# Designing an antibody Fv against TraM

The target is the transcriptional repressor TraM from Brucella intermedia.

Target sequence: MGREDLESLAVDALVEHRKLAAKAEALFGDLPEEQRNGSSPGGPAYLGYVKAMIAMHAQMTALSSLLGVLGYVPAVPEP

Starting Fv, numbered sequentially along each chain: VH: EVQLVQSGAELKKPGESLKISCKASGYNFTGEFMVWVRQMPGEGLEWMGSIFPILSFTRYSLSFEGRVTFSVDKSTTTAYLQWSSLKVSDSAIYYCARHVLRPGGDSYLDPWGQGTLVTVSS VL: DIVMTQSPSSLSASVGDRVTITCRASQSIGGYLNWYQQKPGKAPKVLIYAARSLESGIPSRFSGSGSGSHFTLTISSLQPEDFATYYCQETFLIFLLTFGQGTKVEIK

Here is the predicted structure of the unmutated complex.
Amino acid sequence: MGREDLESLAVDALVEHRKLAAKAEALFGDLPEEQRNGSSPGGPAYLGYVKAMIAMHAQMTALSSLLGVLGYVPAVPEP
Amino acid sequence: EVQLVQSGAELKKPGESLKISCKASGYNFTGEFMVWVRQMPGEGLEWMGSIFPILSFTRYSLSFEGRVTFSVDKSTTTAYLQWSSLKVSDSAIYYCARHVLRPGGDSYLDPWGQGTLVTVSS
Amino acid sequence: DIVMTQSPSSLSASVGDRVTITCRASQSIGGYLNWYQQKPGKAPKVLIYAARSLESGIPSRFSGSGSGSHFTLTISSLQPEDFATYYCQETFLIFLLTFGQGTKVEIK
Repeated sequence: MGREDLESLAVDALVEHRKLAAKAEALFGDLPEEQRNGSSPGGPAYLGYVKAMIAMHAQMTALSSLLGVLGYVPAVPEP
Repeated sequence: EVQLVQSGAELKKPGESLKISCKASGYNFTGEFMVWVRQMPGEGLEWMGSIFPILSFTRYSLSFEGRVTFSVDKSTTTAYLQWSSLKVSDSAIYYCARHVLRPGGDSYLDPWGQGTLVTVSS
Repeated sequence: DIVMTQSPSSLSASVGDRVTITCRASQSIGGYLNWYQQKPGKAPKVLIYAARSLESGIPSRFSGSGSGSHFTLTISSLQPEDFATYYCQETFLIFLLTFGQGTKVEIK
């Protein structure tokens, strides 16, 4: 795989990283206070947050591998 | 009230192992990232890595991967930073911090522990 | 890697002065930038998150501005308790949190 194609994969992965992070952060912010502070963890909303955190973490592993192969963090186009 | 209380200062020799602690209270310990930060004498802040306690998911910065181990004890809401073999260059202050996530993709470190001074000298 | 460069590295100022510290990222990080204050012998404390949002309990003389790759922290009227070292931090990559090298603010 050429460097240009590898860089394109890494850029797409960087964009996906921010999307997954934003989703996890939004789900955390929408939790009831008692779930955010840990006094009553669990239930469907809390599970949804944990699933989003797992997805983000799994994607971060793939991103880290791509950046390791590429050897640098490429610039991400501005929105 | 959210608090992170770290274990006391350590004086060690090269080659010794060390495990320092960060006791968390007042927030959802298992549901938020814990971050470790190094500050060498007279220098700035360096992110060492993060741990997500629910499944002990860890991320290490490249500078620290293979050098340290993060772990947690969920029953005592305590995070640990561990070396198997200390070097003189490990002499520094080590902080733990809660990684706060906010809606809209923002995040920051708050609060920080008070720091643990580790001195490694022969 | 995203490199965060602060300027100046240090400055001397008098109480009442307006102080401006800059932070430049090696690539665009949007608004994913925080500012921390660290006093000698103390842990850092967050001042500003998301480039311009003031954390609860932080005096209004602190303000942040910028987006993309150029950011500023401004102290409108320096107070005796503001003599400290200030750090910017990018949070664009949640698993790679890069700090600037710091700006030490000293009393003149």

All structures and binding effects here are model predictions, not experimental measurements.

## 1. VL F92E

Problem: What does glutamate do in place of this CDR-L3 phenylalanine?

Solution: The variant ranks far worse. VL Phe92 packs against target Arg18 and hydrogen-bonds to it through the backbone. With glutamate, the model finds no reliable binding pose, suggesting that an opposite charge cannot replace the ring's packing.

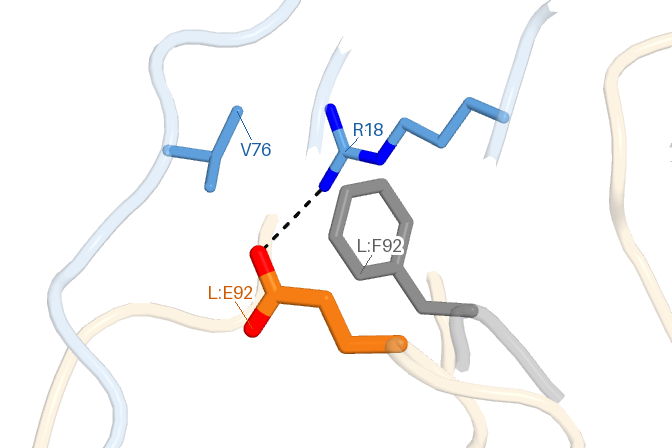
VL F92E near target Arg18 and Val76, with the old side chain gray, the new one orange and target residues blue. In every panel, a dashed line is a polar contact in that particular model; a bond that most other predictions lack is treated as absent in the text.

## 2. VH E32L

Problem: How does leucine compare with glutamate in CDR-H1?

Solution: It is predicted to bind better and becomes the parent sequence. Both side chains lie against target Phe28, but greasy leucine probably suits the ring better than a charged group. Among other shifts, VH Leu101 trades target Met53 for Phe28 and Tyr49.

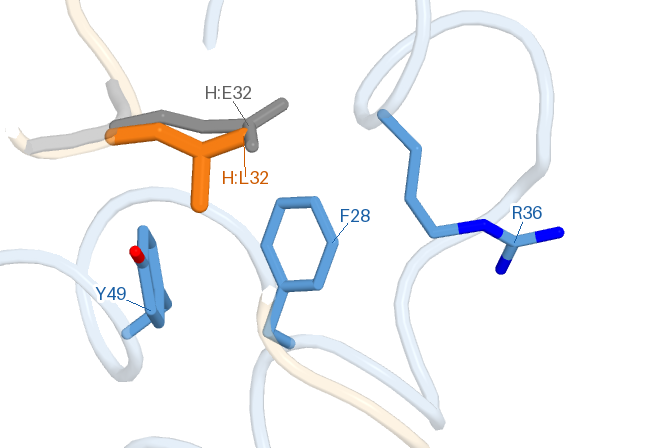
VH E32L with target Phe28, Arg36 and Tyr49.

## 3. VH D106F

Problem: What follows when a CDR-H3 aspartate turns aromatic?

Solution: The ranking is about unchanged, so the parent sequence stays. The backbone hydrogen bond from VH Asp106 to target Glu25 disappears, and phenylalanine finds no lasting partner. New packing of VH Pro103 against Glu25 may compensate.

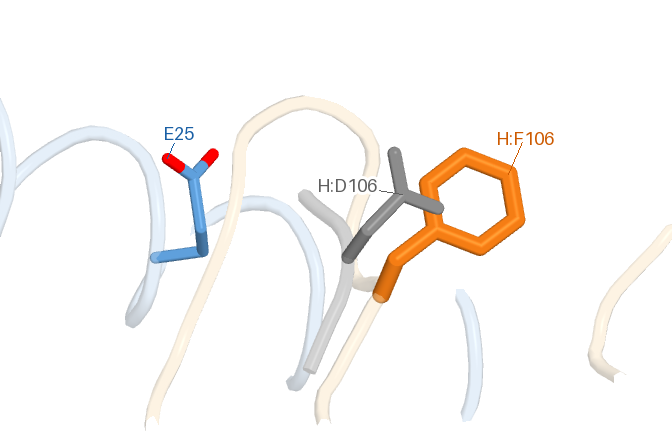
VH D106F with target Glu25.

## 4. VH F33Y + F52H

Problem: How do more polar rings fare in CDR-H1 and CDR-H2?

Solution: The pair is predicted to destabilize the complex and is dropped. Both phenylalanines rest on target Met53. VH His52 keeps that contact and hydrogen-bonds to target Tyr49, while VH Tyr33 shifts to Met56. Contacts with target Ile54, His57 and His17 are lost elsewhere. This patch may prefer nonpolar rings, though neither swap is tested alone.

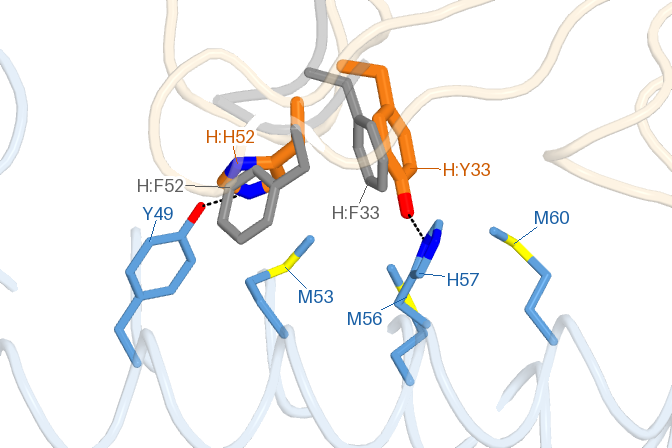
VH F33Y + F52H with target Tyr49, Met53 and Met56.

## 5. VL F92W

Problem: What does a larger ring do at this CDR-L3 position?

Solution: There is no clear predicted gain, and the parent sequence stands. Tryptophan keeps phenylalanine's backbone hydrogen bonds to target His17 and Arg18 and its packing on Arg18 and Val76. It also lies against Leu14 and His17, but contacts with target Glu25 and Val73 lapse elsewhere.

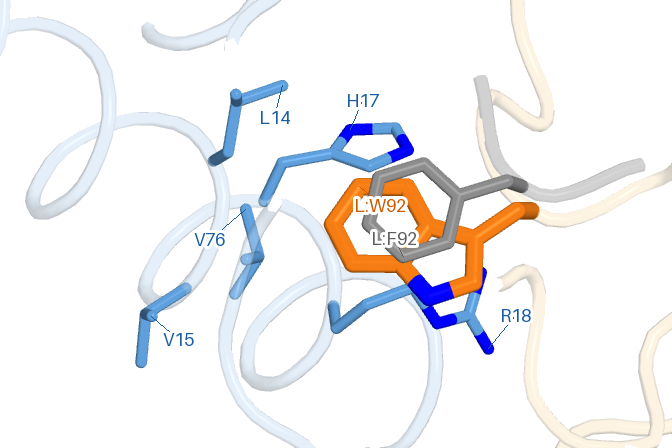
VL F92W with target Leu14, His17, Arg18 and Val76.

## 6. VH L55I

Problem: How does leucine's isomer perform in CDR-H2?

Solution: By the model, this variant is less likely to bind, so leucine stays. Both residues touch target Ile54, and the contacts leave the result unexplained. Isoleucine's branch near the backbone may fit the loop poorly.

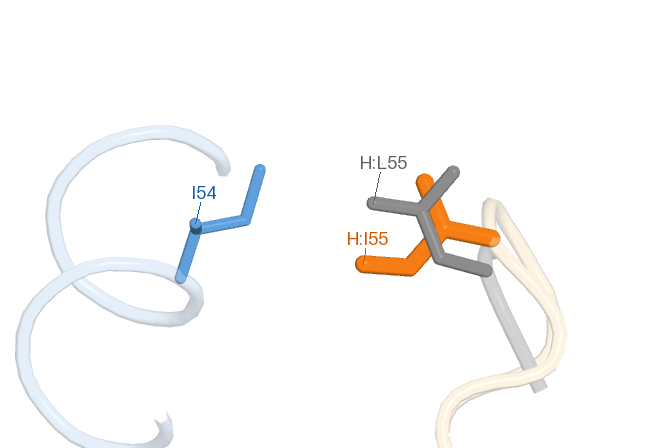
VH L55I with target Ile54.

## 7. VH R102N + VL L93Y

Problem: What happens with asparagine in CDR-H3 and tyrosine in CDR-L3?

Solution: A large predicted loss rules the pair out. VH position 102 only grazes target Glu25 either way. VL Tyr93 leaves leucine's partner, target Val73, for Leu14 and His17, while VL Phe92 loses its hold on His17 and Val76. Tyrosine's bulk may disturb the loop, but losing arginine's charge could also matter.

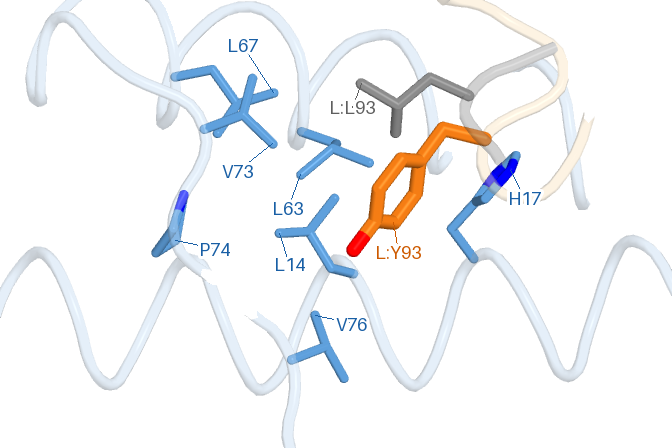
VL L93Y with target Leu14, His17, Val73 and Val76.

## 8. VL F92W + F95L

Problem: What comes of enlarging one CDR-L3 side chain and shrinking another?

Solution: The variant ranks about level and is not kept. VL Trp92 again adds target Leu14. VL Phe95 spans target His17, Met60, Leu63 and Ser64, whereas leucine reaches only Met60, so that broad coverage seems dispensable here.

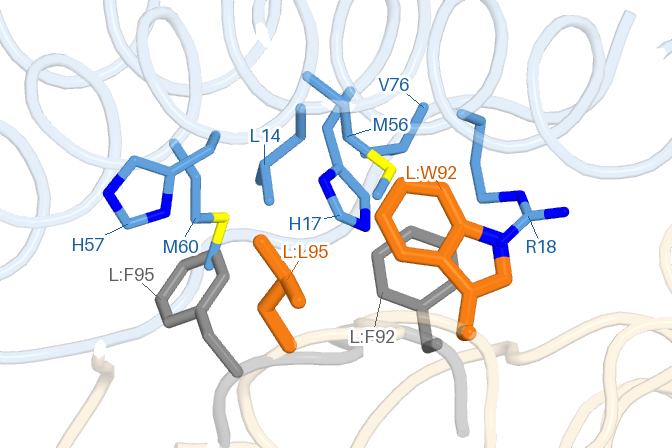
VL F92W + F95L with target Leu14, His17, Arg18 and Met60.

## 9. VH D106R

Problem: What does reversing this CDR-H3 charge do?

Solution: Predicted binding is about the same, and aspartate stays. Arginine could pair with target Glu25, yet it merely brushes it, and the backbone hydrogen bond goes. With phenylalanine also tolerated, this side chain appears to matter little.

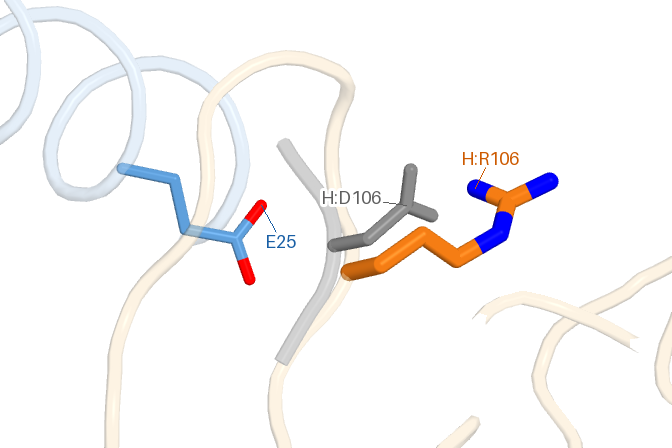
VH D106R with target Glu25.

## 10. VH L101Y + VL L93E

Problem: How do tyrosine in CDR-H3 and glutamate in CDR-L3 fare together?

Solution: They are predicted to bind far worse and are discarded. In the parent sequence, VH Leu101 contacts target Glu25, Phe28 and Tyr49, and VL Leu93 contacts Val73. The variant has no dependable pose. Polar groups may be unwelcome at these sites, but the swaps' effects cannot be separated.

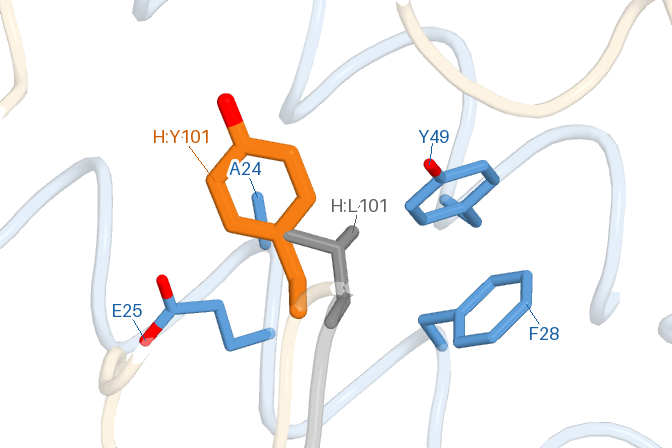
VH L101Y overlaid on the parent's pose, with target Glu25, Phe28 and Tyr49.

## 11. VH L55M

Problem: How does methionine compare with this CDR-H2 leucine?

Solution: The two rank about equally, leaving the parent sequence in place. Methionine keeps the packing on target Ile54. Like leucine, it is unbranched next to the backbone, which may be why it is tolerated where isoleucine is not.

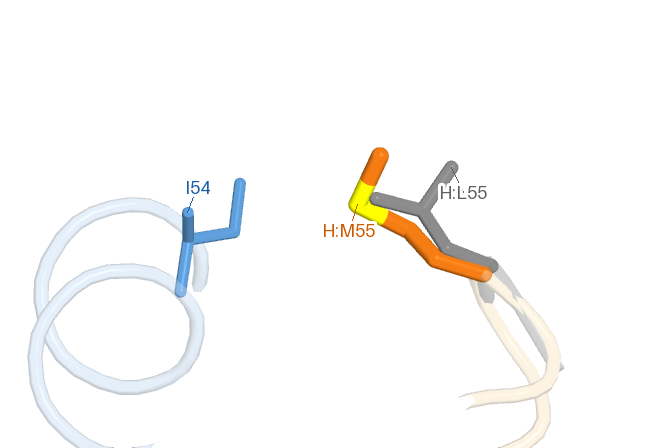
VH L55M with target Ile54.

## 12. VH I54L + L101F

Problem: What do leucine in CDR-H2 and phenylalanine in CDR-H3 do together?

Solution: They are predicted to stabilize the complex, giving a new parent sequence. VH Leu54 meets target Val50 as isoleucine does. VH Phe101 retains target Glu25, Phe28 and Tyr49 and adds Met53, while VH Arg59 moves its hydrogen bond from target His57 to Ser64. Fuller hydrophobic packing is a plausible cause, though neither swap can be credited alone.

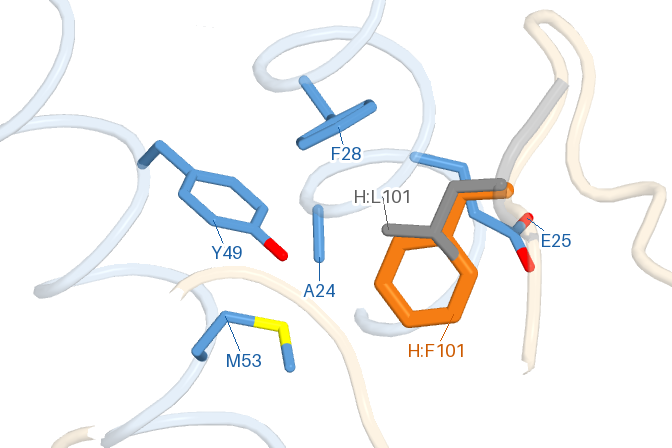
VH L101F with target Glu25, Phe28, Tyr49 and Met53.

## 13. VL F95M

Problem: What happens when a flexible chain replaces this CDR-L3 ring?

Solution: The model sees little difference, so phenylalanine remains. Methionine gives up target His17 and Leu63 but holds Met60. As with leucine here, a nonpolar contact with Met60 may be enough.

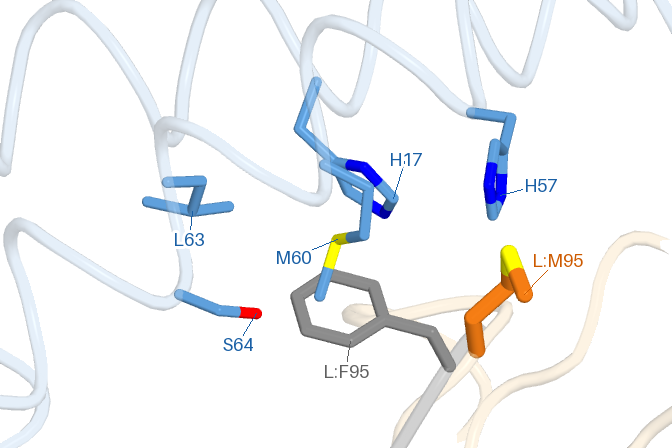
VL F95M with target His17, Met60 and Leu63.

## 14. VH G31L

Problem: What is the effect of giving this CDR-H1 glycine a side chain?

Solution: The variant ranks better and takes over as the parent sequence. Leucine preserves the backbone hydrogen bond to target Tyr49 and adds packing against Tyr46 and Tyr49, probably covering ring surface that glycine leaves bare. VH Asn28 exchanges its hydrogen bond to target Tyr46 for one to the Gly38 backbone.

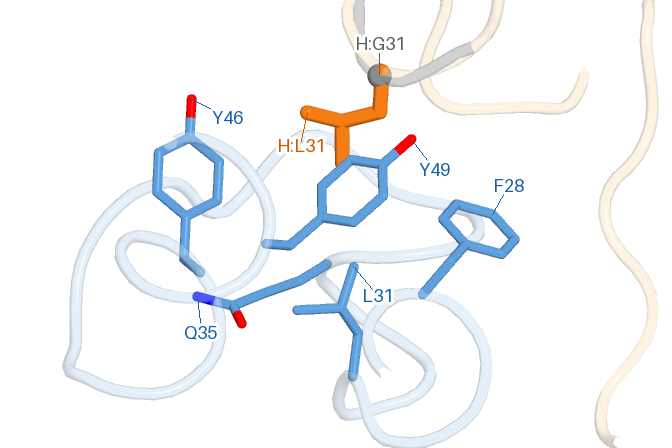
VH G31L with target Phe28, Tyr46 and Tyr49.

## 15. VH G105E

Problem: How does glutamate fare in place of a CDR-H3 glycine?

Solution: Neither a gain nor a loss is predicted, and glycine stays. Glycine hardly reaches target Glu25, whereas glutamate rests on Ala22. The backbone hydrogen bond from VL Thr91 to target Arg18 is lost, perhaps offsetting this.

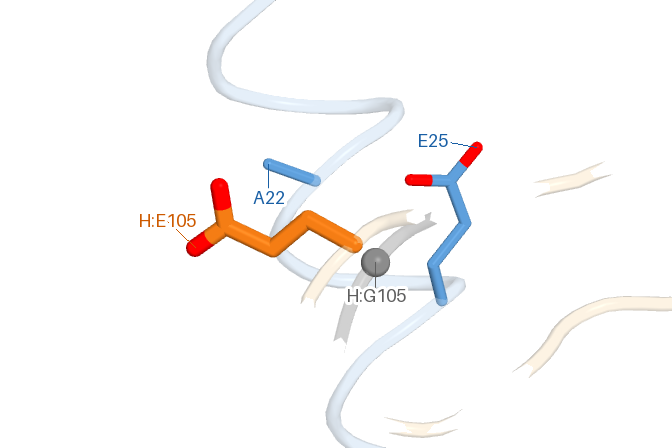
VH G105E with target Ala22 and Glu25.

## 16. VH Y27T

Problem: What does trading a CDR-H1 tyrosine for threonine do?

Solution: The model finds the variant much less likely to bind, so tyrosine stays. VH Tyr27 only skims target Asn37, while threonine hydrogen-bonds to the Arg36 backbone. Neighboring contacts rearrange, and links to target Gly38, Met56 and Ser64 vanish. The ring may support the loop's shape, since its direct contact cannot explain so large an effect.

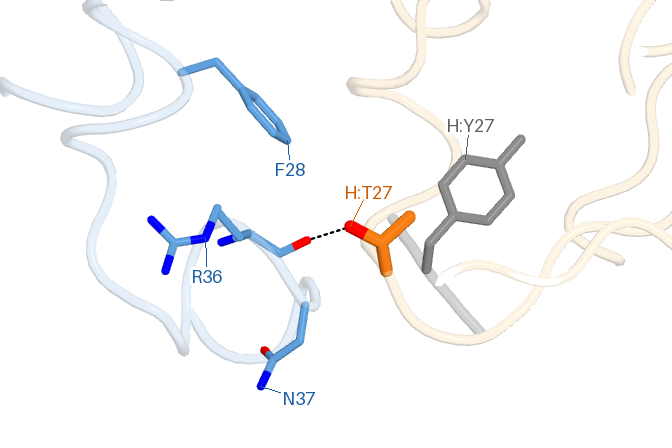
VH Y27T with target Phe28, Arg36 and Asn37.

## 17. VH F101M + P103K

Problem: How do methionine and lysine perform together in CDR-H3?

Solution: The ranking barely moves, and the parent sequence is retained. VH Met101 keeps all of phenylalanine's partners. VH Lys103 forms a salt bridge with target Asp30, where proline only brushes Gly29, but VL Ser28 loses its hydrogen bond to target Glu78. Exposed salt bridges often add little.

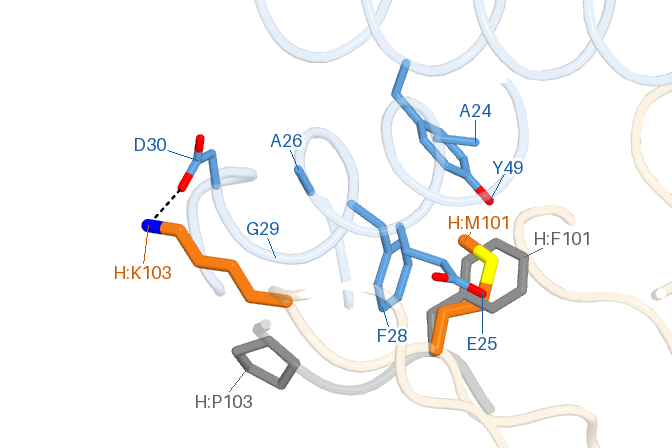
VH F101M + P103K with target Glu25, Phe28, Asp30 and Tyr49.

## The overall best design

Variant 14 carries VH G31L + E32L + I54L + L101F. It ranks far better than the starting design, with a confidently predicted interface.

Final sequence: VH: EVQLVQSGAELKKPGESLKISCKASGYNFTLLFMVWVRQMPGEGLEWMGSIFPLLSFTRYSLSFEGRVTFSVDKSTTTAYLQWSSLKVSDSAIYYCARHVFRPGGDSYLDPWGQGTLVTVSS VL: DIVMTQSPSSLSASVGDRVTITCRASQSIGGYLNWYQQKPGKAPKVLIYAARSLESGIPSRFSGSGSGSHFTLTISSLQPEDFATYYCQETFLIFLLTFGQGTKVEIK

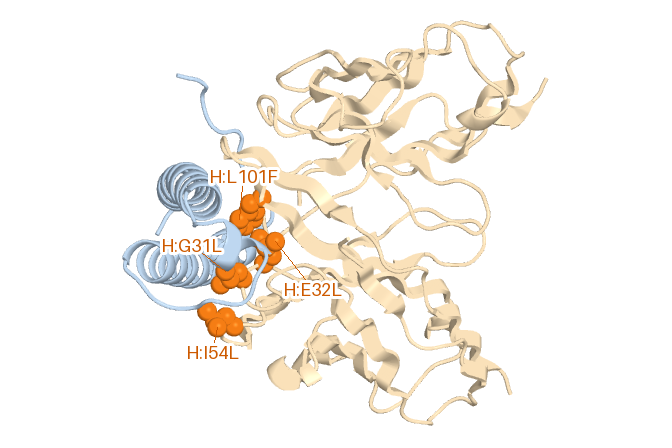
The final complex, with the target pale blue, the binder pale orange and side chains changed from the start as orange spheres.

## What TraM wants from a binder

The predictions favor nonpolar coverage of target Phe28, Tyr46, Tyr49 and Met53: leucines at VH 31 and 32, phenylalanines at VH 33 and 52, and phenylalanine or possibly methionine at VH 101. Target Val50 and Ile54 are served by leucine at VH 54 and leucine or methionine at VH 55.

In CDR-L3, they favor an aromatic VL 92 against target Arg18, backbone hydrogen bonds to His17 and Arg18, leucine at VL 93 against Val73, and a nonpolar VL 95 on Met60. VH 105 and 106 tolerate the swaps tried.

They argue against glutamate at VL 92, isoleucine at VH 55 and threonine at VH 27, and against the pairs that bring more polar side chains to VH 33 and 52 or to VL 93. A new hydrogen bond or salt bridge does not by itself ensure a predicted gain.